The binder covered a surface of a minor tail protein from an unclassified Caudoviricetes phage, where several strands lie beside the end of a helix and the loop that follows it. All structures and outcomes described here were computed rather than measured by experiment.

Target sequence: MSKREQVLNALFARLSALSDVEVKRNAVLPVKIPDKGLIVLRDGNVGEPDVLLSPACYVFHHKAEIEVLIQQEDNADNDAKLDRVLEAIGRIISVDVTLSGLIDYMRAEPPEFIEQPVDGGLTIKGAVVPIVLEYTTTNALL

Starting design, a 93-residue minibinder: MSLKGAYIKVEVNIVSDDPELESLDGEDYYIPVSSVEEFEKLVEEGFDIDGFHFEKVEPNQPNDAVLRADLVDEDDKLLIPARGGVYEVKPLN

The predicted pose of the binder on its target:
């Protein structure tokens, strides 16, 4: 398993510990958002690495994406539910920035909010949170 | 081997609600070091910034800050991969 895949699996495992929301990886978005909300972790962009020479290695700044989607029975509840999920993600990041030593460092970037009205239906409110994952390999595909 | 013109570059992100720590948030700090061994020692054992002591704590425990520590040369070039960690922050007395 490549370093990249190990890192994404580790982050997914941390997010999957959240009990008050459904958590998927790279899933196709459903027609109906689960009642408790949905997190989808996306692979995102690995980016161009920094190259170190002693020892020779590649340092990646891989930007993964956490998509959060909320659709409550009362649209007025969407803001509070989304905020609670974002806070829970923030706590996961703030208590261990190394994923148990698997990576060098990680940080969340500010969320980008989205809202999708549905004619005659319940509004979907969401956010995309970029997560910058810094990890080091000897080869871009290992 | 000793290094010439090297620094620990510390990127501080405060996660505590303590208003005394606000001025540290989002700032970069530079601490001179003379070796990789000294860098590793300070990161693991603790260091001082602006009248505060930073002490590394175990992950998944309460903490005041998350840090990224880089060993850089005088041109701000990274010499080894970064060291991330979570820290308690206490005023110096």
């Amino acid at each position: 398993m490549s370093k990249r895949e190990q890192v994404l699996n580790a982050l997914f495992a941390r997010l999957s510990a959240l009990s008050d929301v459904e958590v998927k990886r790279n899933a196709v978005l459903p027609v109906k958002i689960p009642d408790k909300g949905l997190i989808v972790l996306r692979d995102g962009n690995v980016g161009e690495p920094d190259v170190l020479l002693s020892p020779a290695c590649y340092v990646f700044h891989h930007k993964a994406e956490i998509e959060v989607l909320i659709q409550q029975e009362d649209n007025a509840d969407n803001d509070a539910k989304l905020d609670r999920v974002l806070e829970a993600i923030g706590r996961i990041i703030s208590v261990d920035v190394t994923l148990s030593g698997l990576i060098d460092y990680m940080r969340a970037e500010p969320p980008e909010f989205i809202e999708q009205p549905v004619d005659g239906g319940l509004t979907i409110k969401g956010a995309v949170v970029p997560i910058v994952l810094e990890y080091t390999t000897t080869n871009a595909l290992l | 081997m000793s290094l010439k013109g090297a620094y620990i570059k510390v990127e501080v992100n405060i996660v505590s609600d303590d208003p005394e720590l606000e001025s540290l948030d989002g700032e970069d700090y530079y601490i001179p070091v003379s070796s990789v061994e000294e860098f590793e020692k300070l990161v693991e054992e603790g260091f001082d910034i602006d009248g505060f002591h930073f002490e590394k704590v175990e992950p998944n425990q309460p903490n005041d800050a998350v840090l990224r520590a880089d060993l850089v040369d005088e041109d701000d070039k990274l010499l080894i991969p970064a060291r991330g960690g979570v820290y308690e922050v206490k005023p110096l007395n």

At the helix end and loop, binder Asn60 and Asn63 hydrogen-bonded to the backbone of target Val95 and Ser94, respectively. Binder Pro59 rested on target Asp96, and binder Val66 on target Ser94 and Val97. On the strands, binder Arg68 formed a salt bridge with target Glu134 and lay against target Tyr105, which hydrogen-bonded to binder Asn13. Binder Gly84 made a backbone hydrogen bond with target Asp104, while binder Leu78 and Pro81 covered target Leu52.

## Trial 1: D28E+E40D+V86I

D28E+E40D+V86I was evaluated and predicted to bind more strongly than the starting design. On binder strand 6, Val86 had only grazed target Ser94, Val95 and Asp96, whereas the larger isoleucine settled against Val95. Binder positions 28 (strand 2) and 40 (helix 2) made no steady target contact before or after. The trial could not apportion the gain, and all three mutations were carried forward.

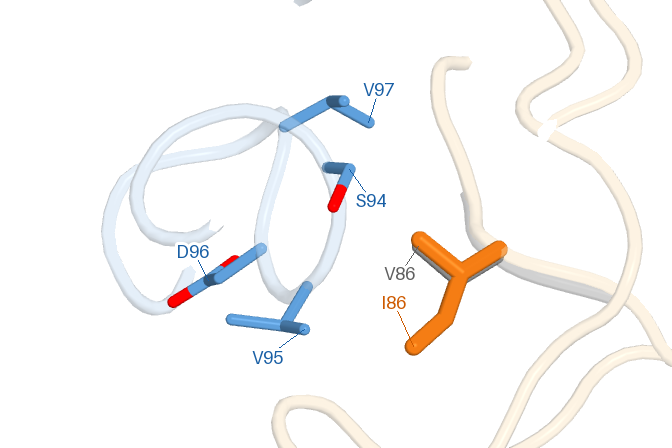
V86I beside target Ser94, Val95, Asp96 and Val97, with the old side chain gray, the new one orange and target residues blue. Dashes in these pictures mark polar contacts in a single prediction; the description keeps to bonds found in a majority of the models.

## Trial 2: N13L

With N13L, predicted binding came out far weaker than for the best design so far. Asn13, on binder strand 1, had hydrogen-bonded to target Tyr105, and the variant could not be placed reliably. A leucine side chain cannot form that bond, which may explain the loss.

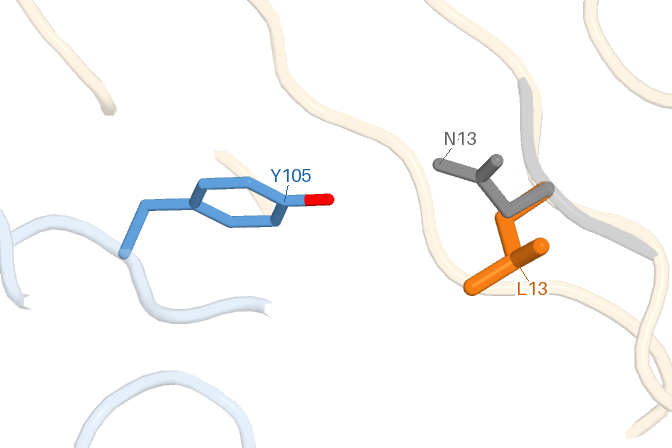
N13L near target Tyr105, with the variant laid onto the earlier design's pose.

## Trial 3: N63S+A82R+I86L

The N63S+A82R+I86L variant was expected to bind far less strongly, and its position on the target was uncertain. In the binder's loops, Asn63 had bonded to the target Ser94 backbone and Ala82 had skimmed target Asp104 and Glu134, while binder Ile86 had met target Val95. Serine may be too short for that bond, or arginine too bulky, but the effects were not separated.

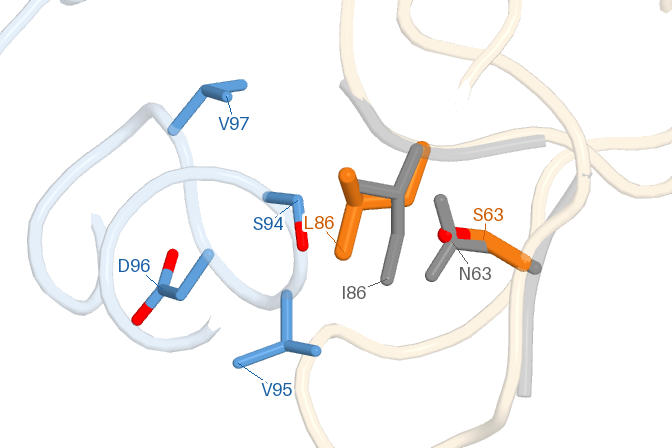
I86L and N63S near target Ser94 to Val97, overlaid on the earlier pose.

## Trial 4: L79I

Against this target, the L79I variant was modelled as a far worse binder than the best design so far. Binder loop residue Leu79 had only brushed target Leu52 and Ser54, yet no dependable binding mode remained. Such light contacts did not explain the result, although branching next to the backbone might disturb the loop.

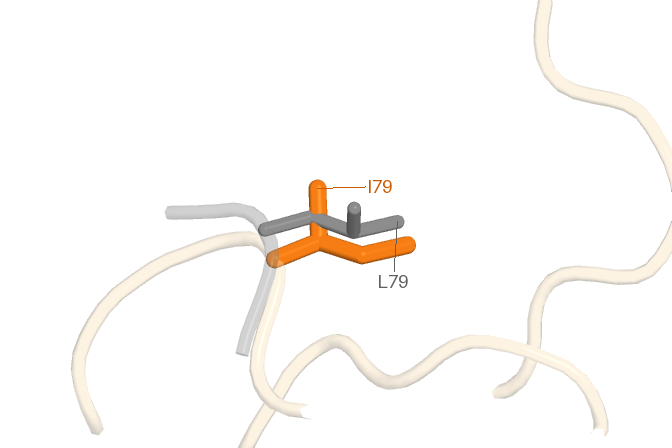
L79I, with no target residue close enough to be drawn.

## Trial 5: P59Y

P59Y was evaluated and predicted to bind far more weakly than the best design so far. Binder loop residue Pro59 had rested on target Asp96, and the tyrosine variant had no well-defined placement. Proline's rigid ring may have helped align neighbouring binder Asn60 for its backbone hydrogen bond.

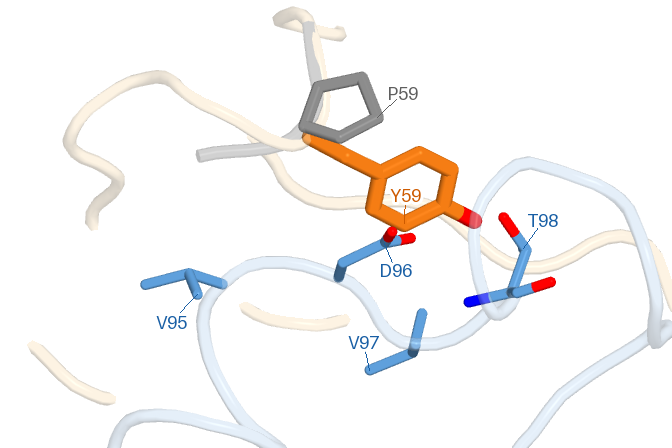
P59Y near target Val95 to Thr98, overlaid on the earlier pose.

## Trial 6: N60D

With N60D, computed binding came out far weaker, and the complex was not reliably defined. Binder loop residue Asn60 had bonded to target Val95 backbone to backbone, which aspartate could in principle also do. The new negative charge may have been unfavorable near target Asp96.

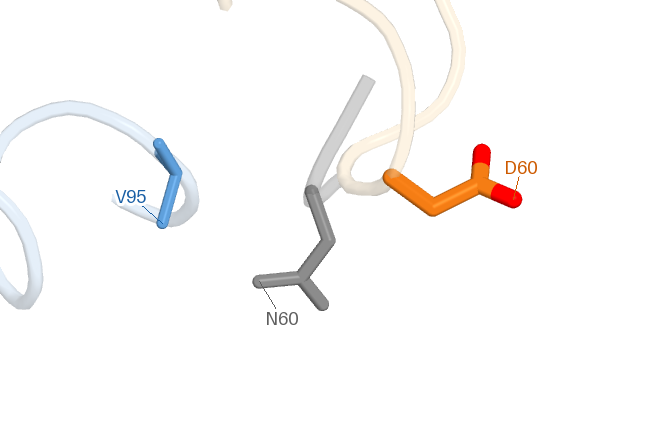
N60D near target Val95, overlaid on the earlier pose.

## Trial 7: D40E

The D40E variant, which restored the starting residue in binder helix 2, was expected to bind far less strongly. Neither acid touched the target steadily, but binder Val66 lost its contact with target Ser94. Asp40 therefore appeared to matter indirectly and may have contributed in trial 1, though the contacts did not show how.

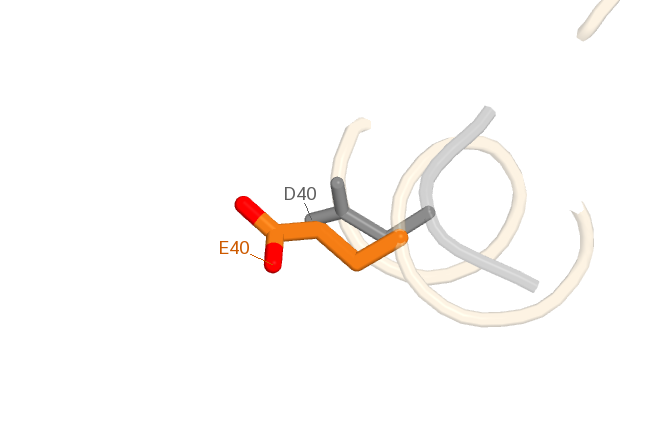
D40E, with no target residue close enough to be drawn.

## Trial 8: P59V

The P59V variant was modelled as a far worse binder than the best design so far. Without the binder proline that had lain on target Asp96, no trustworthy arrangement emerged. Since compact valine and bulky tyrosine both fared badly, the loop probably depended on proline's shape and backbone constraint.

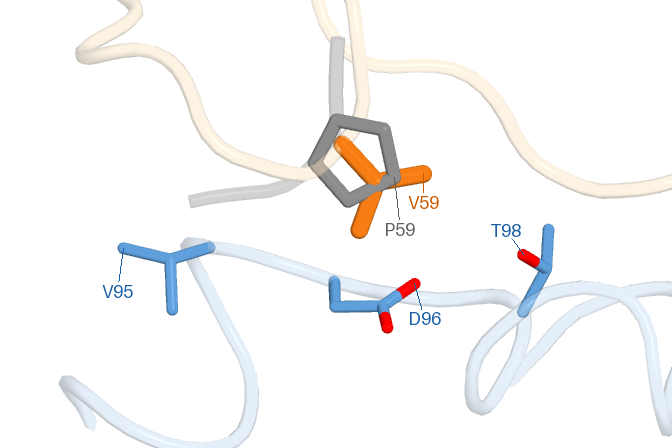
P59V near target Val95, Asp96 and Thr98, overlaid on the earlier pose.

## Trial 9: V66N

V66N was evaluated and predicted to bind more strongly than the best design so far. On binder strand 5, Val66 had lain against target Ser94, Val97 and Tyr105. Asparagine kept the Ser94 and Val97 contacts and added a hydrogen bond to the Ser94 backbone, while binder Ile86 gained contact with target Val97. Helix ends often expose backbone carbonyls, which plausibly suited an amide donor. V66N was carried forward.

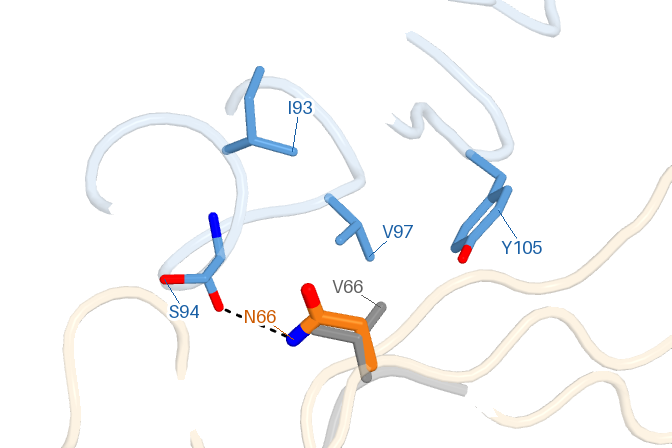
V66N beside target Ile93, Ser94, Val97 and Tyr105.

## Trial 10: I80S

With I80S, predicted binding came out stronger than for the best design so far. This binder loop position only grazed target Leu52 with either residue. However, binder Leu78 gained contacts with target Asp50 and Val59, and binder Pro81 also reached Val59. The smaller, polar side chain may have let its neighbours settle onto the strands. I80S was carried forward.

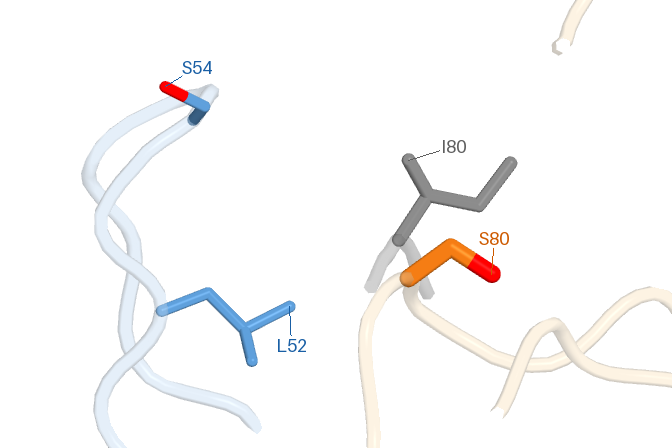
I80S beside target Leu52 and Ser54.

## Trial 11: N66Y+L67I+S80F

The N66Y+L67I+S80F variant was expected to bind less strongly. Binder Tyr66 lay against target Ser94, Val97 and Tyr105 but lacked the backbone hydrogen bond. Binder position 67, on strand 5, remained marginal, and binder Phe80 reached target Pro55. Binder Leu78 lost target Asp50, and binder Ile86 lost target Val97. The new aromatic contacts apparently did not offset these losses, though no single mutation could be blamed.

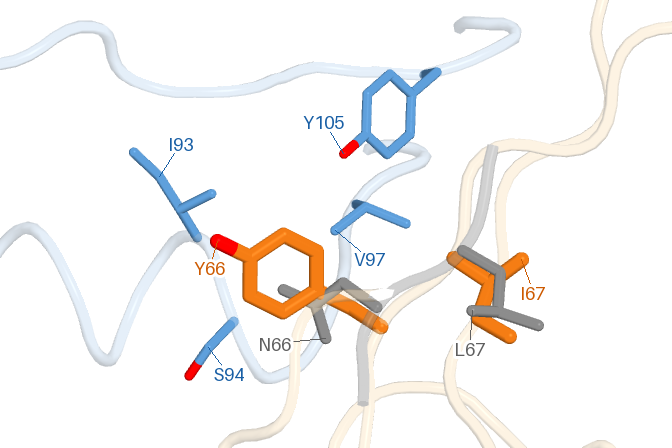
N66Y and L67I beside target Ile93, Ser94, Val97 and Tyr105.

## Trial 12: R68Y

Against this target, the R68Y variant was modelled as a far worse binder than the best design so far. Arg68, on binder strand 5, had lain against target Tyr105 and formed a salt bridge with target Glu134. Tyrosine made no lasting contact, the binder shifted, and its Pro81 left target Val59. The charge pair probably helped fix the binder's orientation.

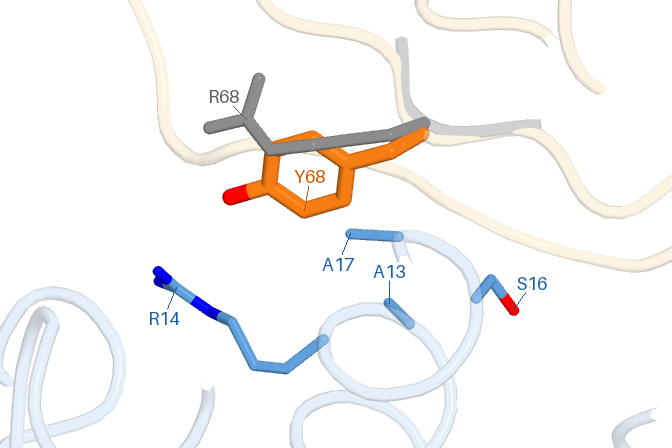
R68Y with target Ala13, Arg14, Ser16 and Ala17, the old binder laid onto the new pose.

## Trial 13: I86V

I86V was evaluated and predicted to bind about as strongly as the best design so far. Binder Ile86 had contacted target Val95 and Val97, and valine retained only Val97. The Val95 contact thus seemed to add little in this background. Ile86 was kept.

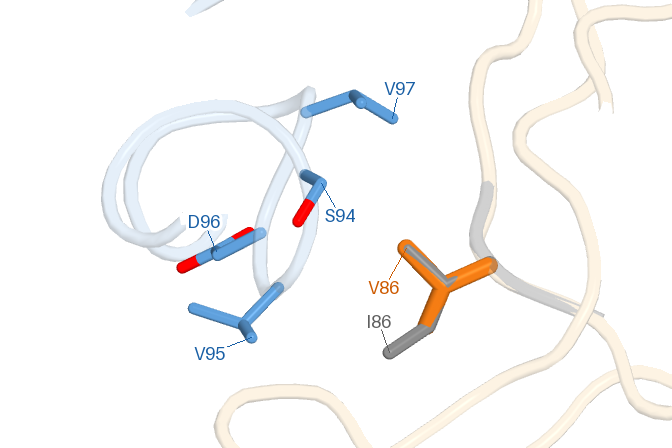
I86V beside target Ser94, Val95, Asp96 and Val97.

## Trial 14: A82W

With A82W, computed binding came out far weaker than for the best design so far. Binder loop residue Ala82 had lightly touched target Asp104 and Glu134, and the variant could not be positioned with confidence. Tryptophan may have crowded this acidic patch, as arginine might have done in trial 3.

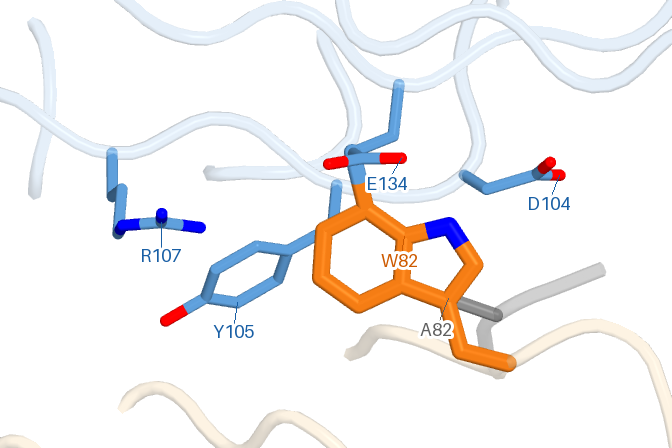
A82W beside target Asp104, Tyr105, Arg107 and Glu134.

## Trial 15: N66D+L67F+P81Q

The N66D+L67F+P81Q variant was expected to bind far less strongly, and its placement was unresolved. Binder Asn66 had bonded to the target Ser94 backbone, binder Leu67 had skimmed target Tyr105, and binder Pro81 had covered target Leu52, Val59 and Thr136. Aspartate lacks the amide donor, phenylalanine adds bulk, and glutamine replaces a rigid nonpolar ring, so any of them could have contributed.

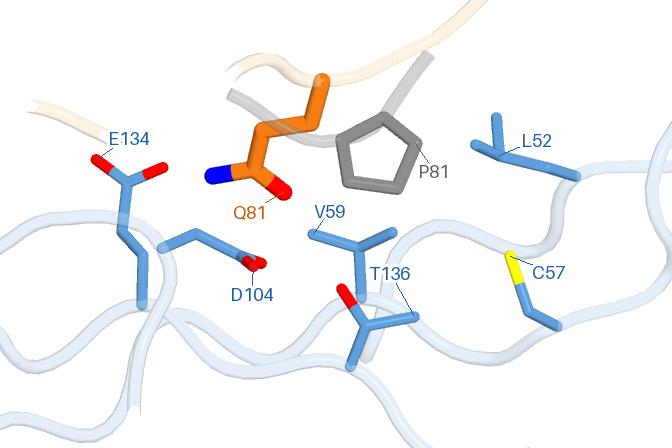
P81Q near target Leu52, Val59 and Thr136, overlaid on the earlier pose.

## Trial 16: S80V

The S80V variant was modelled as a worse binder than the best design so far. Binder position 80 still only brushed target Leu52, but binder Leu78 lost target Asp50 and binder Pro81 lost target Val59. This partly undid the changes of trial 10, suggesting that branched nonpolar residues here hindered the seating of the loop.

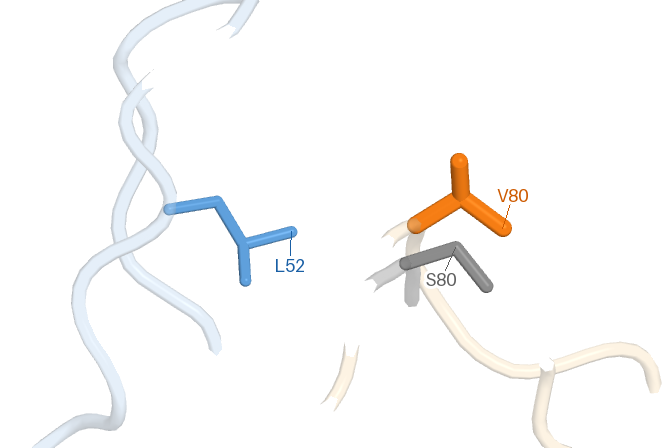
S80V beside target Leu52.

## Trial 17: N66F

N66F was evaluated and predicted to bind more weakly than the best design so far. Binder Phe66 contacted target Ser94, Val97 and Tyr105 but could not hydrogen-bond to the Ser94 backbone. Binder Asn63 lost its own bond there, binder Arg68 fitted less closely against target Glu134, and binder Leu78 left target Asp50. As in trial 11, an aromatic ring seemed a poor exchange for the amide.

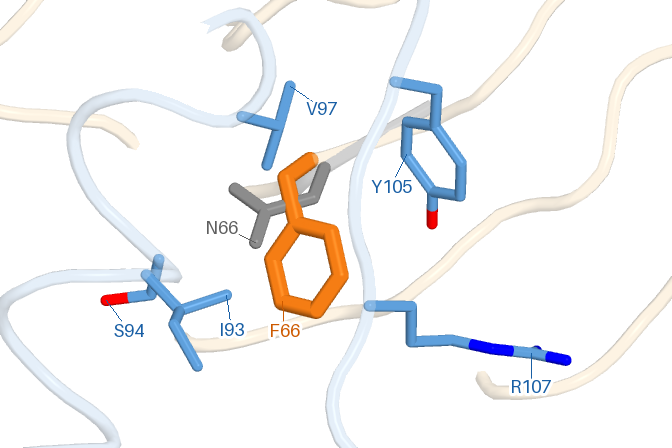
N66F beside target Ile93, Ser94, Val97, Tyr105 and Arg107.

## The final design and what the target favored

The best design overall came from trial 10 and carried D28E+E40D+V66N+I80S+V86I. It was predicted to bind far more strongly than the starting design, with a confidently modelled interface.

Final sequence: MSLKGAYIKVEVNIVSDDPELESLDGEEYYIPVSSVEEFDKLVEEGFDIDGFHFEKVEPNQPNDANLRADLVDEDDKLLSPARGGIYEVKPLN

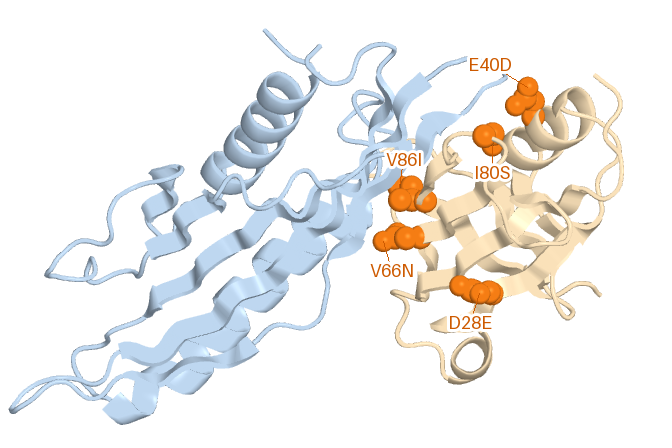
The whole final complex, with the target pale blue, the binder pale orange and side chains that differ from the start as orange spheres.

Around target Ser94 to Val97, the predictions favored hydrogen bonds to the target backbone. Asparagine suited binder position 66 better than valine or phenylalanine, supported by Asn63 and by a loop with Pro59 and uncharged Asn60. Either isoleucine or valine served at binder position 86.

On the strands, the predictions favored binder Arg68 opposite target Glu134 and binder Asn13 beside target Tyr105. The backbone bond from binder Gly84 to target Asp104 persisted, although that position was never varied. Nonpolar binder Leu78 and Pro81 covered target Leu52 and Val59 best with a small serine at position 80.

The predictions disfavored replacing binder Asn13, Pro59 or Arg68 with the residues tried, placing an acid at position 60, or adding bulk at positions 66, 80 and 82. They also favored keeping binder Asp40 and Leu79, where even conservative mutations were very costly despite little or no target contact.